Interviewer: The target is bacterial translation initiation factor IF-3: MCYHDTCKTGKNNIGDRTIATNDNRNNRNQAIMNERIRSKEVRLIDQNGENKGVVPTSKALQMAYDEDLDLVLINPNQDPPVAKILNYGKYKYELEKRAKEAKKKQHTVDVKEIKIRYKIDTHDYQVRIKSIEKFIAQGNKVKIVVMLRGREMQHSNLAFDLANKFVKDLENMPVVIEKKPQLEGRNVTLYIAPHNS

The starting minibinder is: NEEEIKRLRKEIEKTDFELLFYNYLINKTKEAIEKAISEGGSKIEIEILKNRLKNLLQEQKSLSDVYFELADELQKAKQ

Folding the sequences together gives this model.
């Protein structure tokens, strides 16, 4: 048990405190650097931009420390991971700033989903067409979902007919069919995007 | 060929930043997938997020390949 009452309660249950003080095991927003690198080898670019090839992580760490720099995984998703010797402090502020901007942009642009039944009447169909036109004009992608239920599953051809009608009626707009009408579970779905994307 | 070396160093430094930013984007997308699954999000929403993750990983790998090409070019220019 760590310090009583200030204990890492779910954070510090280590003999050496290592894992308990860092119980944010799912914190993927922190750079993987220095002693947090778990691989035995890294593909290294040194502080001067020179390709050092695949080297043991311990050697790369020593090289970074000899220069008073950080060993940072710039691509942890390869085998071996790609590491760079750099001053992480130099990048940290600007990365946080760009992340804040990306969060705003991601919040305002997404795939707009339009769900309809295959027995949609003419008025409701035109309303949906107008909505699609609006979303595309705003630079959004649109997912059109034609829903089938229970006994309606026997009529999947009618759902495809409606989906293809959307494709035809939208062909004079600046759109691209990213995915043709296809059956996904209980629905016939298609995806469209602005043409200039 | 000092001008070429300066250009390559600048491109490598820019690529450092972009690769680090891909890590942020990938981690945020993984976090969104986990949240959607845990909160019972639609299968369609989860599939869109997984496709976004797949694209980000491919882009990161492609940029890493360019990065090593730039590093190799820099080494040649210094010789």
């Amino acid at each position: 048990m760590c310090y009583h009452d200030t204990c890492k309660t779910g954070k510090n249950n280590i003999g050496d405190r290592t894992i308990a003080t860092n119980d944010n095991r799912n914190n993927r927003n922190q750079a993987i650097m220095n002693e947090r690198i778990r691989s035995k080898e890294v593909r290294l670019i040194d502080q001067n931009g020179e390709n050092k090839g695949v080297v043991p992580t311990s050697k790369a760490l020593q090289m970074a420390y000899d220069e008073d720099l950080d060993l940072v995984l710039i691509n942890p998703n390869q085998d071996p991971p790609v590491a760079k010797i750099l001053n992480y402090g130099k990048y940290k502020y600007e990365l946080e700033k760009r992340a804040k901007e990306a969060k705003k942009k991601q919040h305002t642009v997404d795939v707009k989903e339009i769900k309809i039944r295959y027995k949609i009447d003419t008025h409701d169909y035109q309303v949906r067409i107008k909505s699609i036109e609006k979303f595309i004009a705003q630079g959004n992608k649109v997912k059109i979902v034609v829903m089938l239920r229970g006994r309606e599953m026997q009529h999947s051809n009618l759902a495809f007919d409606l989906a293809n009608k959307f494709v035809k009626d939208l062909e004079n707009m600046p759109v691209v069919i990213e995915k043709k009408p296809q059956l996904e579970g209980r629905n016939v779905t298609l995806y469209i995007a602005p043409h200039n994307s | 060929n000092e001008e070429e070396i300066k250009r390559l160093r600048k491109e490598i430094e820019k690529t450092d930043f972009e690769l680090l930013f891909y890590n942020y984007l990938i981690n945020k997308t993984k976090e969104a997938i986990e949240k959607a699954i845990s909160e019972g999000g639609s299968k369609i929403e989860i599939e869109i997020l997984k496709n976004r993750l797949k694209n980000l990983l491919q882009e990161q790998k492609s940029l890493s390949d360019v990065y090593f090409e730039l590093a190799d070019e820099l080494q040649k220019a210094k010789q």

Designer: Every structure and outcome here comes from computation, with nothing measured in a lab.

Interviewer: Does L19Y with Y67R improve binding?

Designer: No, it is a large predicted regression. In the parent, binder Leu19 and Tyr67 both rest against target Ile74, and Tyr67 also meets target Ile45 and hydrogen-bonds to Lys84. The mutant cannot be placed reliably, so no new contacts explain the loss.

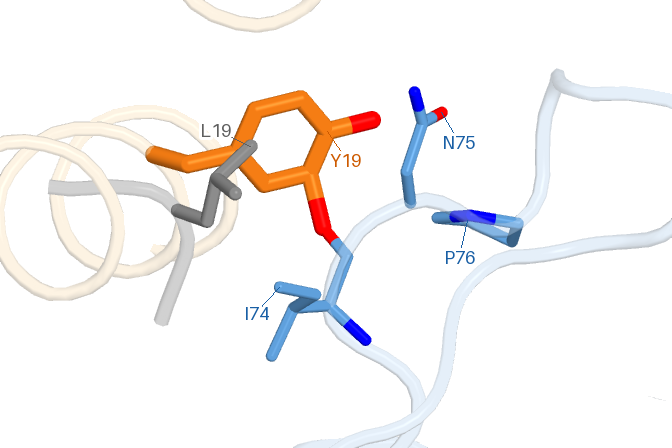
L19Y beside target Ile74, Asn75 and Pro76, with the old side chain gray, the new one orange and target residues blue. In every panel, a dashed line is a polar contact in that particular model; the discussion ignores those that don't recur across predictions.

Interviewer: How would you characterise L57G with Q60Y?

Designer: Unfavourable: predicted binding suffers badly. Glycine gives up the leucine's contact with target Asn77 and may loosen the second helix. Binder Tyr60 trades the glutamine's hydrogen bond to Asn77 for bonds to the target backbone at Ile74 and Asn75. The binder shifts, and its Asp16 loses target Tyr91.

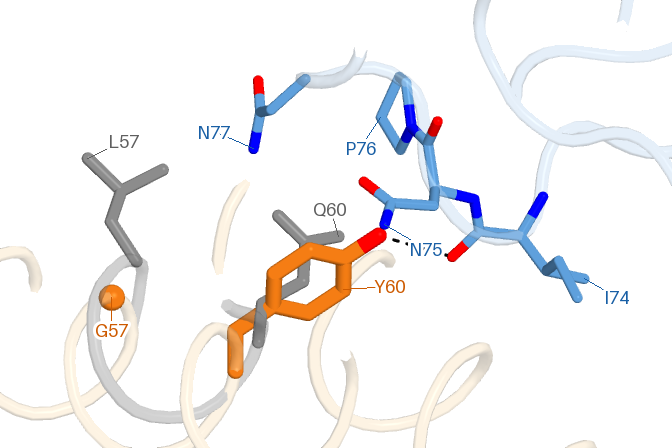
Q60Y and L57G near target Ile74, Asn75 and Asn77, with the parent laid onto the new pose.

Interviewer: What is your verdict on D16G with L19F?

Designer: Unfavourable; modelled binding falls sharply. Binder Asp16 forms a salt bridge with target Lys84 and a hydrogen bond to Tyr91, and glycine keeps neither. Binder Phe19 retains target Ile74 and adds Asn75, so I suspect the missing aspartate, though the mutations are not separated.

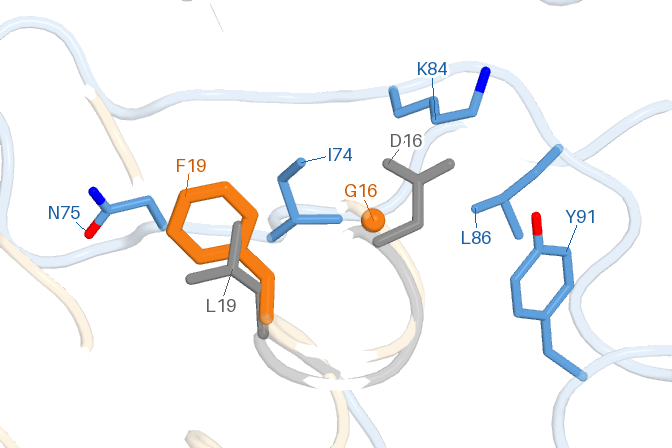
D16G and L19F among target Ile74, Asn75, Lys84, Leu86 and Tyr91.

Interviewer: Is F17H with Y67R an improvement?

Designer: No, computed binding is far worse. Binder Phe17 lies along a target helix, against Tyr91, Glu94, Leu95 and Arg98, whereas the more polar histidine keeps only Tyr91. Binder Arg67 gains a bond to the target's Gly49 backbone but loses Ile74 and Lys84, and the binder moves.

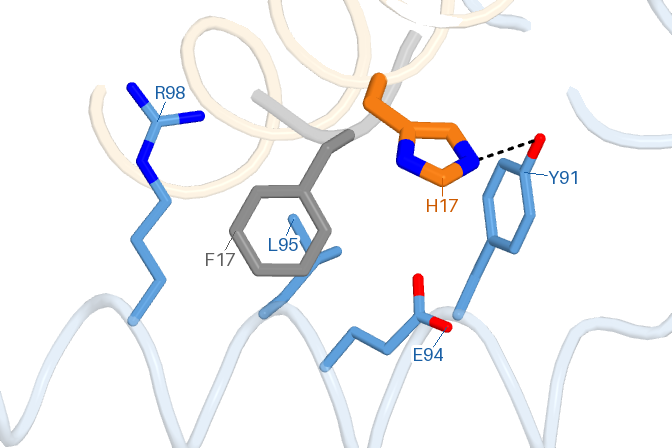
F17H facing target Tyr91, Glu94, Leu95 and Arg98.

Interviewer: What is the effect of F17M with K28E?

Designer: Favourable: predicted binding improves, and this becomes the parent. Binder Met17 keeps all the phenylalanine's partners, and its flexible hydrophobic chain may fit them more comfortably. Binder position 28 goes from grazing target Asn29 to grazing Lys103, where a negative charge could help. Either mutation could be responsible.

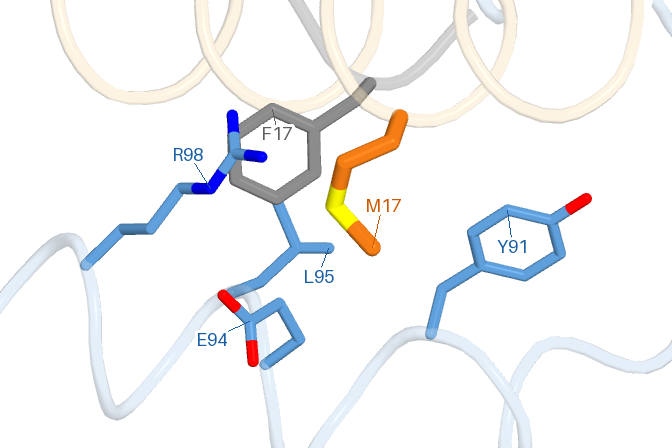
F17M against target Tyr91, Glu94, Leu95 and Arg98.

Interviewer: How do you judge I48F with Q75N?

Designer: Neutral; expected binding is flat, so the parent stays. Binder Phe48 reaches target Val109, Lys141 and Ala193, where isoleucine has no lasting contact, and binder Asn75 sits more firmly against target Glu50. Binder Tyr67 loses its bond to target Lys84, possibly offsetting those gains.

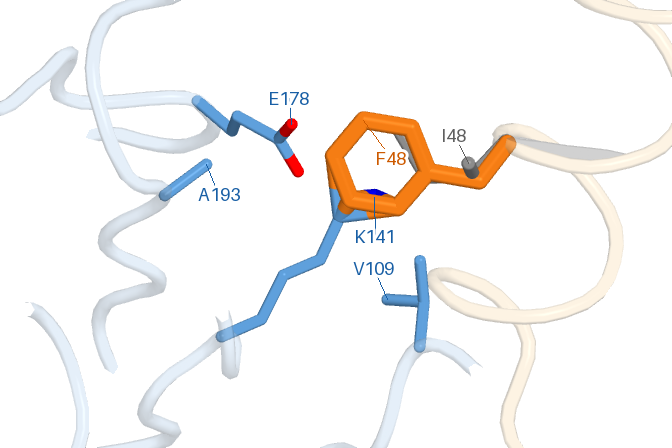
I48F near target Val109, Lys141 and Ala193, with the parent laid onto the new pose.

Interviewer: Does S64H with F68W bind better?

Designer: No, the prediction is a severe regression. Histidine replaces the serine's hydrogen bonds to target Asn75 and Gln78 with one to the Ile74 backbone. Tryptophan bonds to Gln78 but loses the phenylalanine's contacts with target Ile45 and Asn51. Binder Leu19 and Leu20 also leave Ile74, suggesting that the added bulk disturbs the fit.

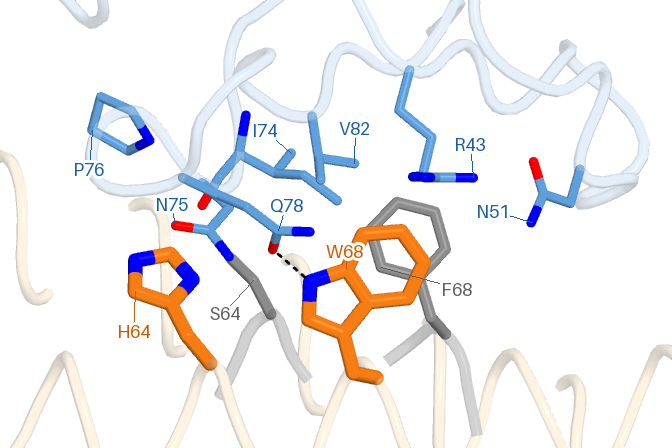
F68W and S64H among target Arg43, Ile74, Asn75, Gln78 and Val82.

Interviewer: Characterise L57H with Q75M.

Designer: Unfavourable: modelled binding suffers. Histidine meets target Asn77 as leucine does, while methionine loses only the glutamine's faint contact with target Glu50 and Asn51. These small changes do not really explain the decline.

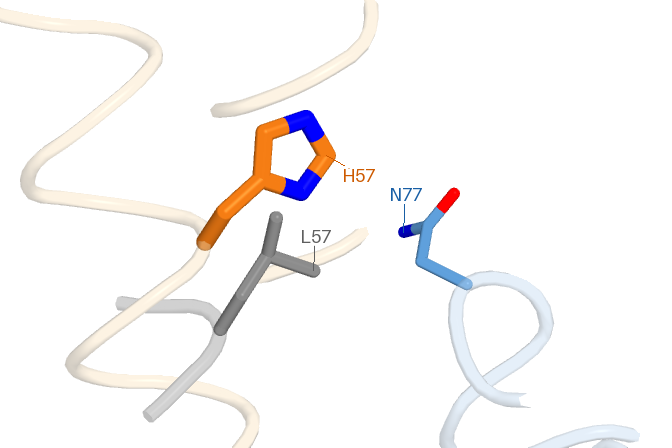
L57H beside target Asn77.

Interviewer: What verdict would you give K61G with Y67R?

Designer: Unfavourable; predicted binding drops steeply. Binder Arg67 keeps target Ile45 but loses Ile74 and puts a positive charge near Lys84, which probably repels it. Binder Lys61 only brushes target Gln78, though glycine there may weaken the helix. The binder shifts, and its Asp16 loses target Tyr91.

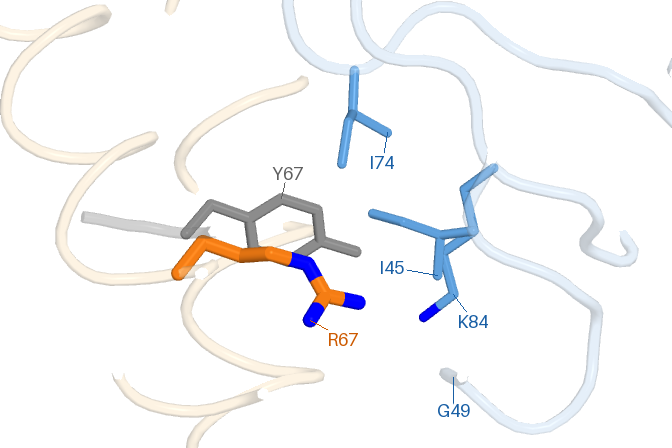
Y67R with target Ile45, Gly49, Ile74 and Lys84.

Interviewer: Does M17Q with F68Y improve on the parent?

Designer: No, it is a computed regression. Of the methionine's partners, polar Gln17 keeps only target Tyr91, as histidine does. Binder Tyr68 holds target Arg43 and Val82 but loses Ile45 and Asn51. Both sites give up hydrophobic contact, so either could account for it.

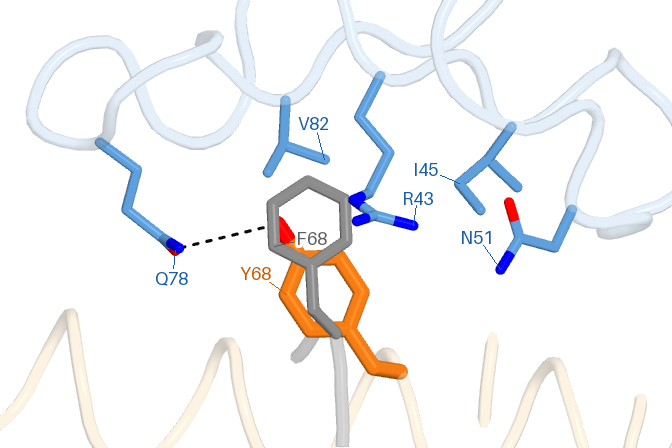
F68Y near target Arg43, Ile45, Asn51 and Val82.

Interviewer: What effect does Y67R with L74Y have?

Designer: An unfavourable one: expected binding weakens. Binder Arg67 again loses target Ile74 and sits close to the like-charged Lys84. Binder position 74 only skims the target loop around Asn48, before and after. Arginine is the likelier cause, since it recurs in weaker designs with different companions.

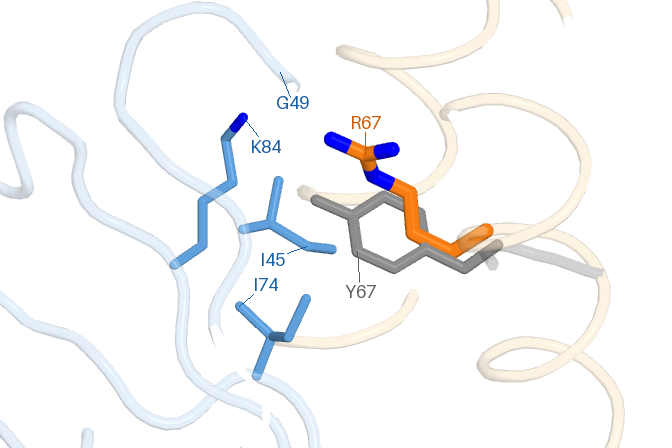
Y67R beside target Ile45, Gly49, Ile74 and Lys84.

Interviewer: And your verdict on S64T with F68L?

Designer: Favourable; predicted binding goes up, and both mutations join the parent. Binder Thr64 keeps the serine's hydrogen bond to target Asn75 and exchanges the one to Gln78 for packing against Gln78 and Val82. Binder Leu68 retains target Arg43 and Ile45, giving up Asn51 and Val82. Threonine's extra methyl may complement the smaller leucine, but neither earns the credit alone.

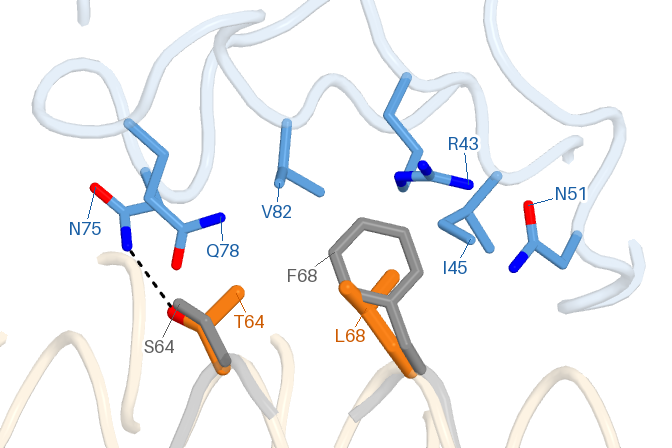
F68L and S64T among target Arg43, Ile45, Asn75, Gln78 and Val82, with the previous parent laid onto the new pose.

Interviewer: Is E59S with D65N an improvement?

Designer: No; modelled binding is neither better nor worse, and neither mutation is kept. Binder position 59 has no stable target partner either way, and position 65 loses only a glancing touch on target Gln78.

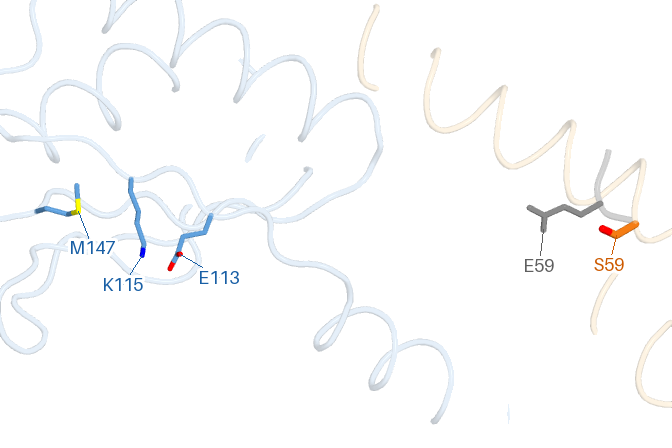
E59S with target Glu113, Lys115 and Met147.

Interviewer: How would you describe K61H with K78H?

Designer: Neutral: predicted binding is essentially unaltered, and the parent stands. Binder His61 turns a faint contact with target Gln78 into a hydrogen bond. Binder His78 replaces a salt bridge to target Glu50 with a hydrogen bond and packing. The changes may roughly cancel.

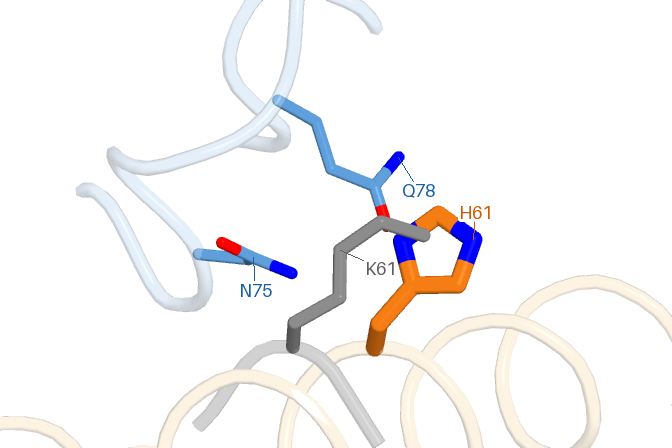
K61H beside target Asn75 and Gln78.

Interviewer: What is the verdict on M17L with Y67D?

Designer: Neutral; computed binding is flat, so the parent is retained. Leucine keeps the methionine's partners on the target helix. Binder Asp67 abandons target Ile45 and Ile74 but forms a salt bridge with Lys84 as the binder repositions. That attraction may repay the lost packing, which would fit arginine's poor showing here.

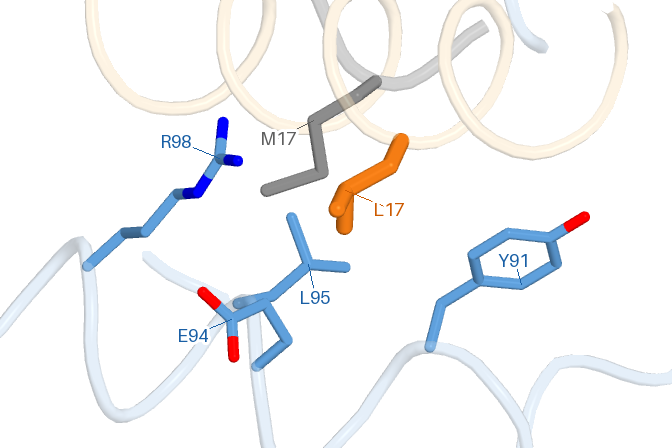
M17L against target Tyr91, Glu94, Leu95 and Arg98.

Interviewer: Which design is best overall?

Designer: The one carrying F17M, K28E, S64T and F68L. It has a confidently modelled interface and is predicted to bind far better than the start: NEEEIKRLRKEIEKTDMELLFYNYLINETKEAIEKAISEGGSKIEIEILKNRLKNLLQEQKSLTDVYLELADELQKAKQ

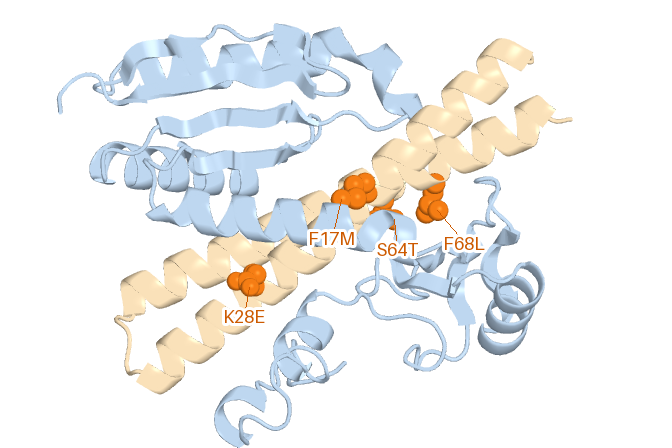
The whole final complex, with the target pale blue, the binder pale orange and the mutated side chains as orange spheres.

Interviewer: What does this target want from a binder?

Designer: On the binder's first helix, the predictions favour hydrophobic side chains at 17, 19, 20 and 21, covering target Ile74, Tyr91 and Leu95. Methionine or leucine appears to suit position 17. Around that patch, binder Glu13, Asp16 and Glu18 pair with target Lys90, Lys84 and Arg98, while binder Asn23 bonds to the target backbone.

On the second helix, they favour Leu57 and Gln60 against target Asn77, a small hydroxyl side chain at 64 for target Asn75, and a modest hydrophobic one at 68 for target Ile45. Binder position 67 accepts tyrosine for packing or, apparently, aspartate for charge pairing, and binder Lys78 meets target Glu50.

They disfavour arginine at 67, polar residues at 17, extra bulk at 64 and 68, and glycine along the contacting helices. Because every design changes a pair of residues, each of these single-position preferences remains an inference.